# Mutating a minibinder against flagellar FliJ

The target is the flagellar protein FliJ from Clostridium.

Target sequence: MKGFKFKLQKLLDIRMDKEEQCKVVFQTAQNEKKLTEDTLNNFKNQYVKYREPKREDSIIEKKIKNNYLNILNIRIRDTEVELKEKEEVVEERRIELITTQVERKTVEILKDKRKDEFIKMQDKLEQNFIDELALYSYIRKLERR

Starting binder sequence: SSKKEMIKILKKIIDYLEEFIDEYEEEIEDSDDEDSDEVEDLRWLIRELRKVQKVLRRAIKSL

Co-folded model of the target and the binder:
């Protein structure tokens, strides 16, 4: 690797940094979606728990439970809307990450291509120099005789 | 439905790759030396991203 310098290294570094930023943003979106899912599941579990009638409930207790069930229904519907919005954000962040990964990889392939070209050029120059030394040494042996 | 959602995703990826291509085309236009190695590298990157877009468009047609 000694002597090889990739002219677009700054571009590659920028793309690598952007990819890392997109990974963090995607993970954050996934975590926010998970929190909303847990909230929704908690509301649904509470609804199932309080939906079952008990024969021992007074008229007043039944009215309190029904009011709470109505509140839970509103919470569930609001949270389902929020979850759908979070799902859309996760999908958009996923697409952004994939696209950044494709771009970073494309620049890496170019770097590898240029590095291989540099190594082949260096090998050819070294071989030409060795060949010239061998020829020179052979000519000098002939001249002594 | 599932096919429609995958097509929508692939089209969005194509659009985002076009944004990178636009950035490279702008840098080429701003360059003082169209024959520089840097401009040639930028053109190579554009061609490779266009190849990826072509593969994605073929995938859409096969769905």
């Amino acid at each position: 690797m000694k002597g090889f310098k990739f002219k677009l290294q700054k571009l590659l570094d920028i793309r690598m940094d952007k990819e890392e930023q997109c990974k963090v943003v995607f993970q954050t979106a996934q975590n926010e979606k998970k929190l909303t899912e847990d909230t929704l599941n908690n509301f649904k579990n509470q609804y199932v728990k309080y939906r079952e009638p008990k024969r021992e409930d007074s008229i007043i207790e039944k009215k309190i439970k029904n009011n709470y069930l109505n509140i839970l229904n509103i919470r569930i519907r609001d949270t389902e809307v929020e979850l759908k919005e979070k799902e859309e954000v996760v999908e958009e962040r996923r697409i952004e990450l994939i696209t950044t990964q494709v771009e970073r990889k494309t620049v890496e392939i170019l770097k590898d291509k240029r590095k291989d070209e540099f190594i082949k050029m260096q090998d050819k120059l070294e071989q030409n120099f060795i060949d010239e030394l061998a020829l020179y040494s052979y000519i000098r042996k002939l001249e002594r005789r | 439905s599932s096919k429609k959602e995958m097509i929508k995703i692939l089209k969005k990826i194509i659009d985002y790759l076009e944004e990178f291509i636009d950035e490279y085309e702008e840098e080429i236009e701003d360059s003082d030396d169209e024959d520089s190695d840097e401009v040639e590298d930028l053109r190579w990157l554009i061609r490779e991203l266009r190849k990826v877009q072509k593969v994605l468009r073929r995938a859409i047609k096969s769905l």

All structures and binding effects described here are computed predictions, and none has been measured.

## Design 1: I9A

I9, in the binder's first helix, rests against target E91 and I95 and is shortened to alanine. The mutation is predicted to be advantageous, and this design becomes the template. A9 still touches I95 but no longer reaches E91. Nearby, binder K12 and Y16 lose their polar bonds to target E92, and Y16 leaves target E96. A small side chain may fit more easily here, although the lost contacts do not themselves explain the gain.

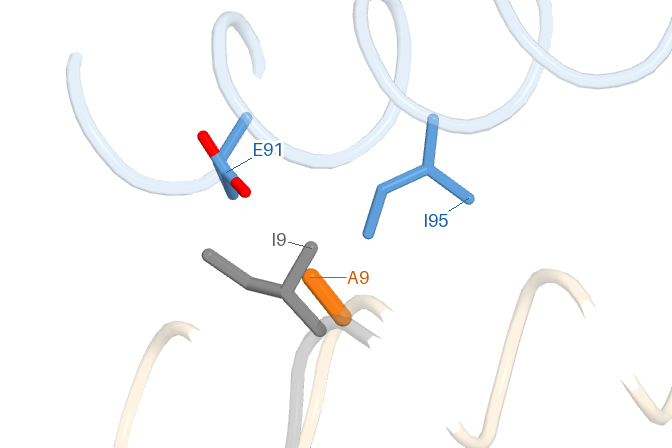
I9A beside target E91 and I95, with the old side chain in gray, the new one in orange and target residues in blue. These views use one predicted model apiece and draw its polar contacts as dashes; only those that persist from model to model count as bonds in the text.

## Design 2: Y24H and L45A

Binder Y24 contacts target L11 and hydrogen-bonds to R15 and E103, while L45, in the binder's second helix, lies against target T106, V107 and L110. With histidine and alanine in their places, the modelled interaction gets much weaker, and the template is kept. No reliable bound arrangement emerges. Shrinking two well-packed side chains probably removes important support, but their separate effects cannot be distinguished.

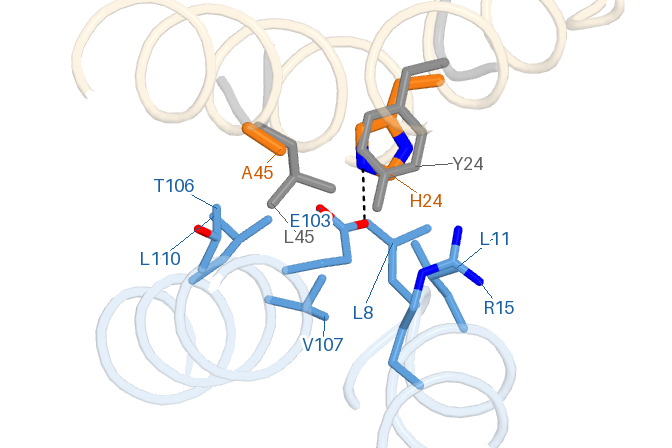
Y24H and L45A with target L8, L11, R15, E103, T106, V107 and L110.

## Design 3: E34Q

This mutation neutralizes E34, a binder loop residue with no lasting target contact. It is predicted to be tolerated, with no clear gain, and is not carried forward. Q34 also makes no steady contact, which probably explains the indifference. The bonds from binder K12 and Y16 to target E92 return without evident benefit.

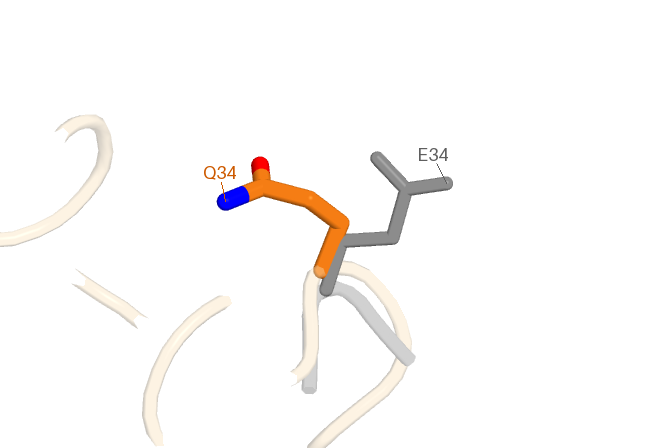
E34Q, with no target residue near enough to be drawn.

## Design 4: Y24E

Glutamate replaces binder Y24, which packs against target L11 and E103 and hydrogen-bonds to R15 and E103. The change is predicted to be severely damaging, so tyrosine stays. E24 forms a salt bridge with R15 but loses the other contacts. A charge pair apparently cannot replace the ring's packing and hydrogen bonds, and an acid may be unwelcome near E103.

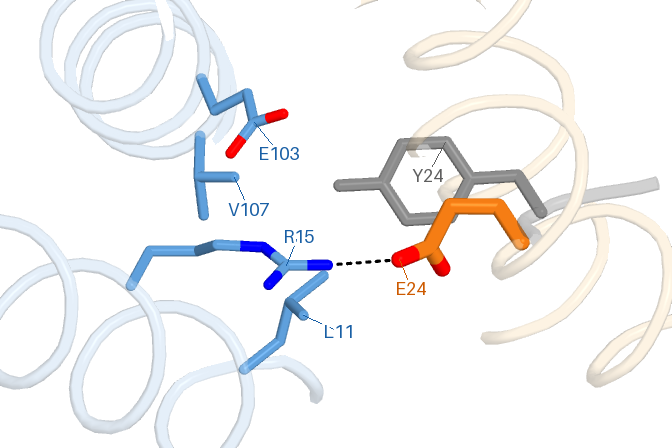
Y24E among target L11, R15, E103 and V107.

## Design 5: Y16K and D41N

In the template, Y16 lies on target I95 and T99, and D41 touches target L8 and L110 while forming a salt bridge with R114. Mutating both makes the modelled interaction far weaker, and neither change is kept. K16 retains the packing and adds a salt bridge to target E92. N41 also keeps its neighbors, but holds R114 through a neutral hydrogen bond. Losing that charge pair is a plausible cause, though this design does not isolate it.

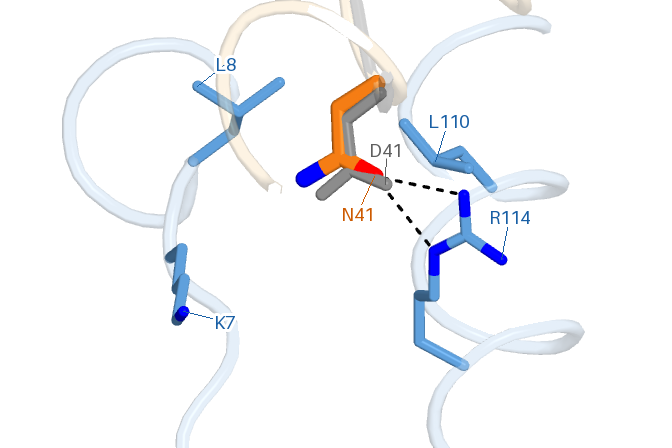
D41N with target K7, L8, L110 and R114.

## Design 6: I13H and E38L

Binder I13, which only grazes target I95, I98 and T99, becomes histidine, and binder E38, which leans on target K7, becomes leucine. Together they are predicted to be highly damaging, and the template stands. The binder cannot be placed with confidence, so its new contacts are unknown. A polar ring beside the target isoleucines, the loss of an acid near K7, or both could be responsible.

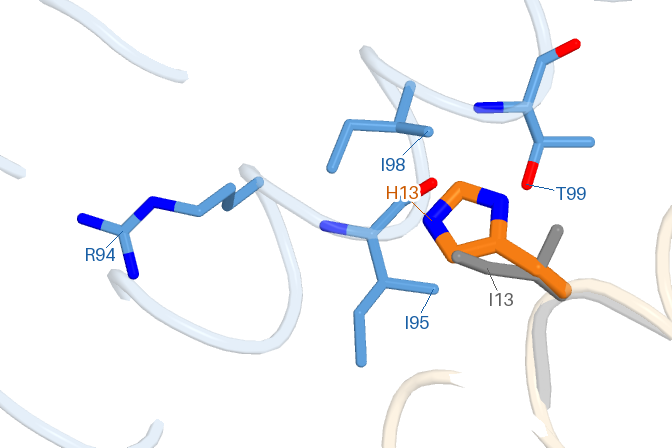
I13H, overlaid on the earlier design's pose, near target R94, I95, I98 and T99.

## Design 7: I13T

Here binder I13 alone changes, putting threonine at the light contact with target I95, I98 and T99. The modelled interaction gets weaker, and isoleucine is retained. T13 brushes only I95 and T99. Binder Y16 and L17 pick up contacts with target E96 and T99, respectively, but these do not compensate. The surface around I95 and I98 seems to prefer a fully nonpolar partner.

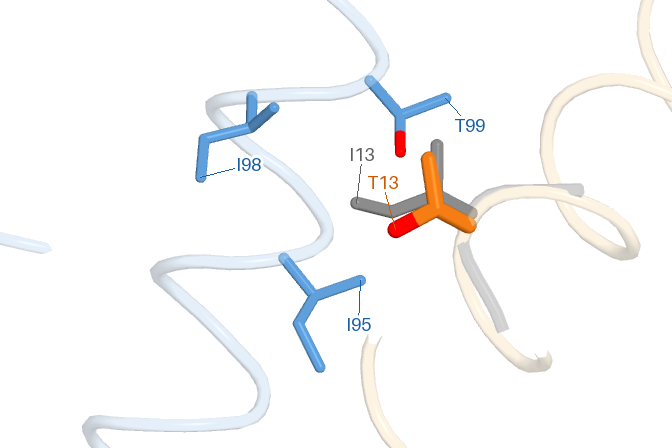
I13T facing target I95, I98 and T99.

## Design 8: K12Y and E40S

Binder K12 packs against target I95, and binder E40 sits at the edge of contact with target R114. Exchanging them for tyrosine and serine is predicted to be very damaging, and the pair is dropped. Y12 still meets I95 and S40 still skims R114, so the contacts offer little explanation. Each mutation removes a charge near an opposite one on the target, E92 or R114, which might matter.

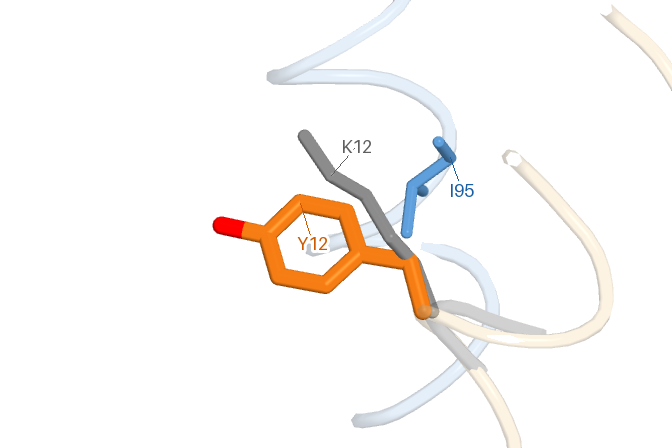
K12Y next to target I95.

## Design 9: D37E

D37, in the binder's second helix, forms a salt bridge with target K7 and is lengthened to glutamate. Predicted binding is essentially unchanged, so the template keeps aspartate. E37 packs against K7 and bridges to both K7 and target R114, and binder K12 and Y16 regain their bonds to target E92. These extra polar links may add little because water competes for them.

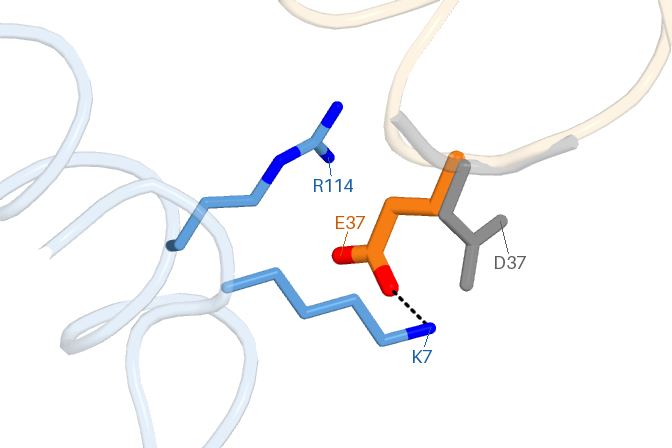
D37E with target K7 and R114.

## Design 10: E48F

Phenylalanine replaces binder E48, a second-helix residue that hardly reaches target T106. The modelled interaction gets stronger, and the template now carries I9A and E48F. F48 packs against target T106 and I109, while binder V52 loses its contact with target V102. The ring probably covers a nonpolar patch that the charged glutamate could not use.

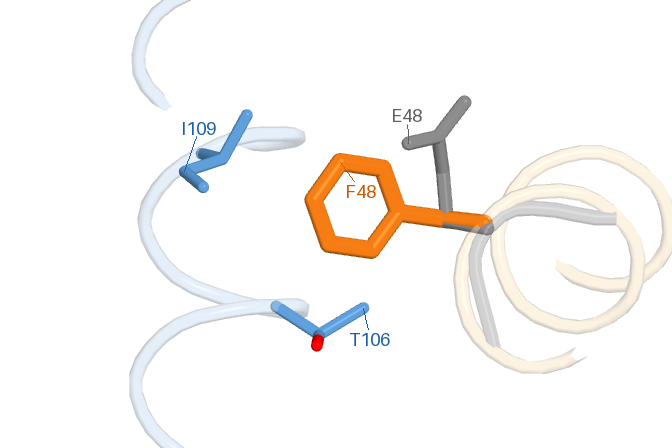
E48F beside target T106 and I109.

## Design 11: L45R

Binder L45, nestled against target T106, V107 and L110, becomes arginine. This mutation is predicted to be severely damaging and is discarded. The prediction yields no dependable binding geometry. A long, charged side chain is likely hard to accommodate on this mostly hydrophobic surface, and a need for leucine-like packing would also fit the earlier design containing L45A.

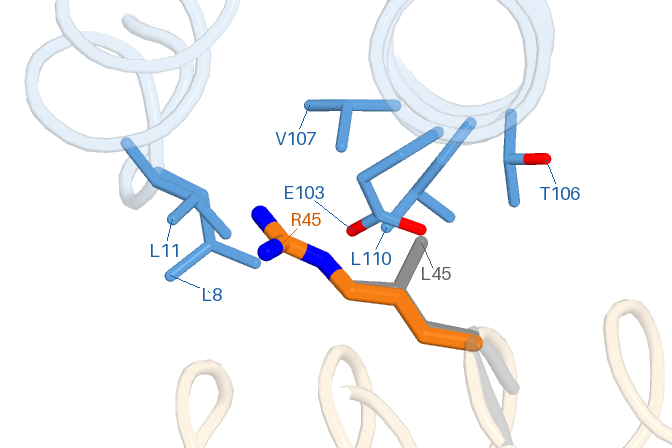
L45R, overlaid on the earlier design's pose, with target L8, L11, E103, T106, V107 and L110.

## Design 12: A9G

Glycine removes the methyl group with which binder A9 touches target I95. The change is predicted to be tolerated but brings no advantage, and alanine remains. G9 makes only faint contact with I95, while binder I13 settles against target I98. The methyl group appears dispensable, or the neighboring contact makes up for it.

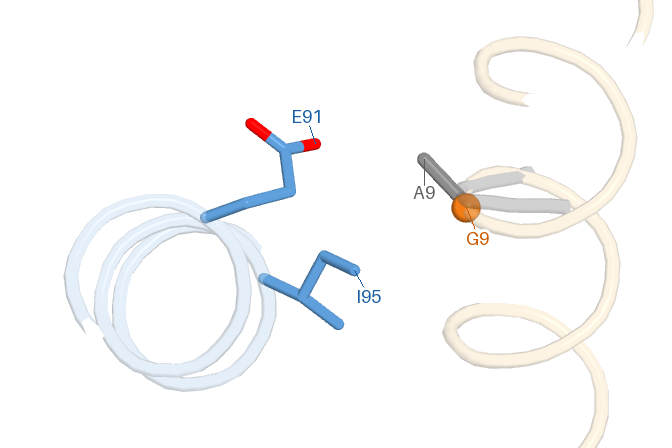
A9G near target E91 and I95.

## Design 13: A9E

The same binder alanine, resting on target I95, now becomes glutamate. The result is a weaker modelled interaction, and the template is unchanged. E9 keeps the I95 contact but brings its negative charge close to target E91. Repulsion is the likely cost. Taken with isoleucine, alanine and glycine, this suggests that position 9 suits a small, uncharged residue.

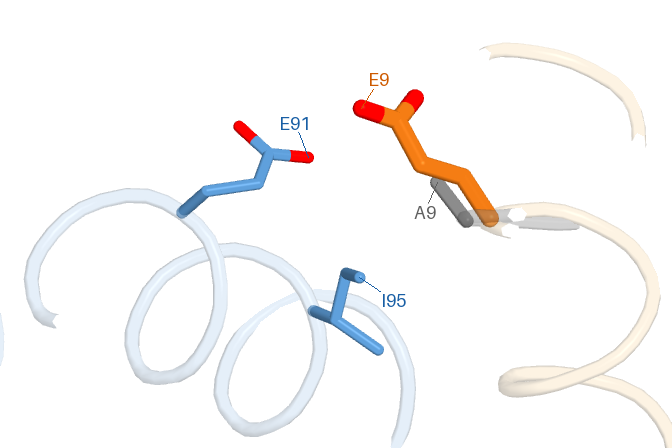
A9E alongside target E91 and I95.

## Design 14: Y16G and F20Y

In the current template, Y16 hydrogen-bonds to target E92 and lies across I95, E96 and T99. Binder F20, one helical turn along, contacts target R15, T99 and E103. The double mutation is predicted to be advantageous, and both changes join the template.

G16 scarcely meets T99, Y20 packs against R15 and E103, and binder I13 gains contact with target I98. Removing the bulky Y16 may let the helix settle differently, or the Y20 hydroxyl may suit its charged surroundings, although no new hydrogen bond appears. Neither mutation can be credited alone.

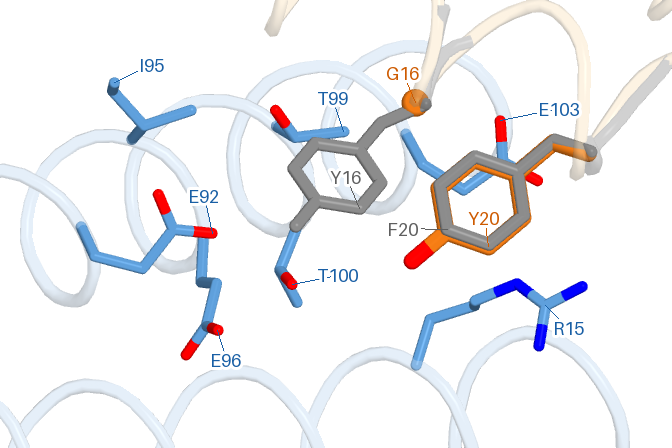
Y16G and F20Y with target R15, E92, I95, E96, T99, T100 and E103.

## Design 15: Y20L

Leucine takes the place of binder Y20, whose ring lies against target R15 and E103. The modelled interaction becomes much weaker, so Y20 is retained. L20 touches E103 but loses R15. Both phenylalanine and tyrosine reach that arginine, suggesting that this position needs the length and flat face of an aromatic ring.

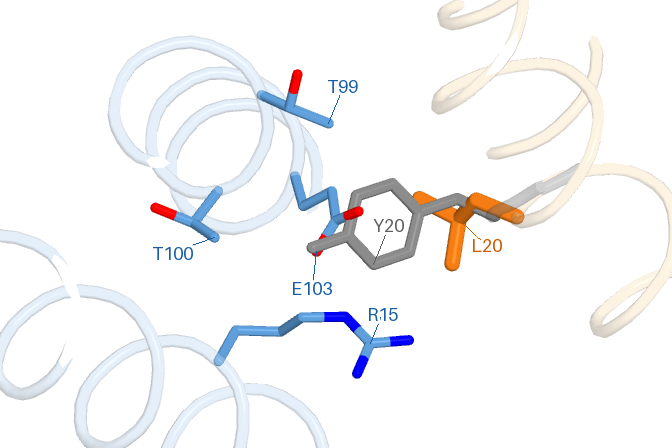
Y20L near target R15, T99, T100 and E103.

## Design 16: L49H

L49, in the binder's second helix, contacts target T106 and is mutated to histidine. The effect is predicted to be damaging, and leucine stays. H49 keeps the T106 contact and adds a hydrogen bond to target E103. That bond may not repay the cost of taking a polar ring out of water and fitting it into a space shaped for leucine.

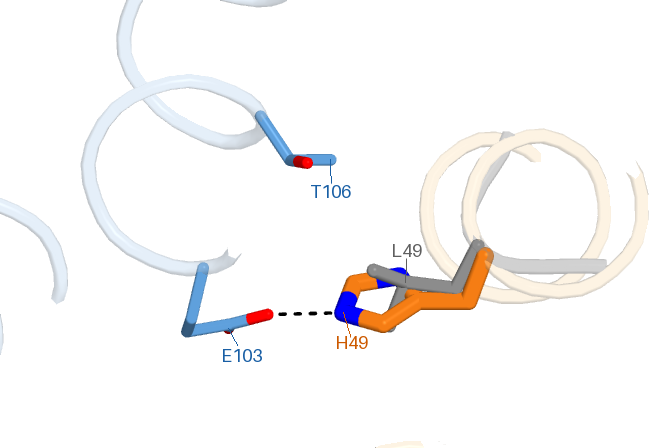
L49H with target E103 and T106.

## Design 17: Y24F

This mutation removes only the hydroxyl of binder Y24, the residue that hydrogen-bonds to target R15 and E103 and packs against L11 and E103. The modelled interaction weakens, and the template keeps tyrosine. F24 preserves the packing but loses both hydrogen bonds. New contacts from binder Y20 to target T99 and from binder E38 to target L8 do not offset this. The hydroxyl therefore seems useful, and the larger penalty for Y24E on an earlier template suggests that the ring matters too.

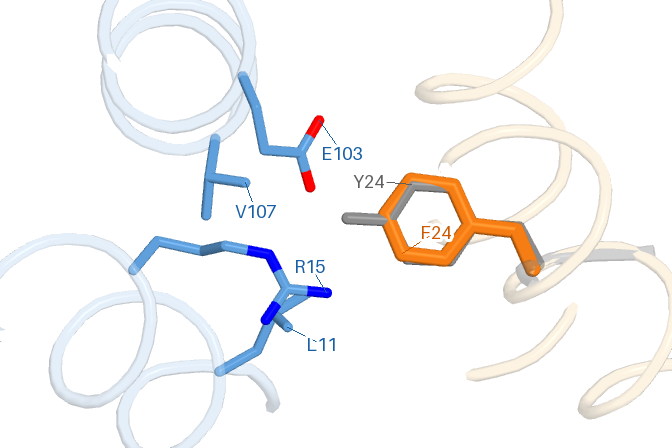
Y24F among target L11, R15, E103 and V107.

## Design 18: I13V

Binder I13, now packed against target I98, is trimmed to valine. The mutation is predicted to be tolerated, with no clear benefit, and is not adopted. V13 only brushes target I95, I98 and T99. Valine resembles threonine in shape, so the contrast with I13T suggests that nonpolar character matters more than exact size, though the two are tried on different templates.

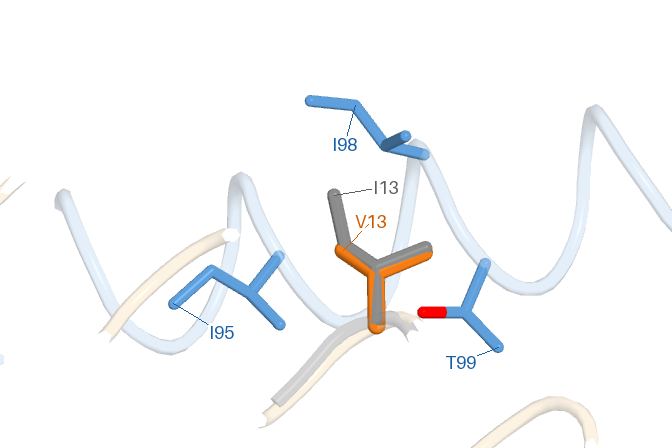
I13V facing target I95, I98 and T99.

## The final template

The best design overall is design 14, which carries I9A, Y16G, F20Y and E48F. Its modelled interaction is much stronger than that of the starting binder, and its interface is predicted with confidence.

Final binder sequence: SSKKEMIKALKKIIDGLEEYIDEYEEEIEDSDDEDSDEVEDLRWLIRFLRKVQKVLRRAIKSL

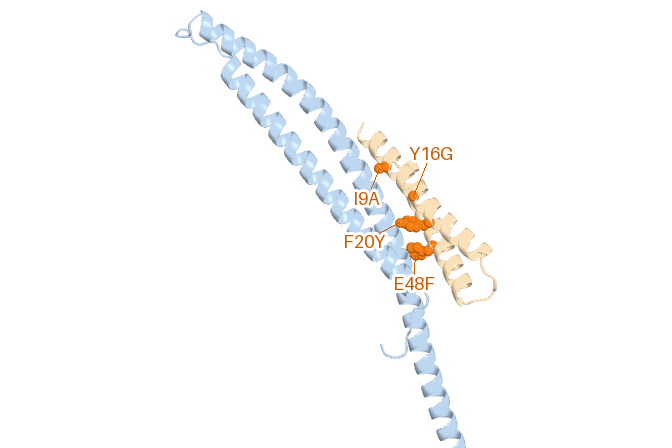
The whole final complex, with the target in pale blue, the binder in pale orange and the side chains that differ from the start as orange spheres.

## What the predictions favor against FliJ

On the binder's second helix, the predictions favor hydrophobic side chains along the target stretch from T106 to L110. L45 appears central, F48 extends the packing to target I109, and position 49 does better with leucine than histidine. Binder W44 and V52 flank this patch but are untested. Binder acids D37 and D41 pair with target K7 and R114. Position 37 accepts either acid, and keeping D41 is prudent, though that evidence comes from a double mutation.

On the first helix, the predictions favor aromatic rings at positions 20 and 24, facing target R15 and E103, with tyrosine at 24 supplying both packing and hydrogen bonds. Near target I95 and I98, they favor alanine or glycine at binder position 9 and isoleucine or valine at 13. Position 16 needs no large side chain, at least when Y20 is present.

The changes to avoid are a charge in the hydrophobic patch at binder position 45, polar replacements at 13 or 49, an acid at 9 beside target E91, and loss of the ring at 20 or 24. An added salt bridge or hydrogen bond does not by itself signal stronger predicted binding, especially when it comes at the expense of a well-fitted nonpolar or aromatic side chain.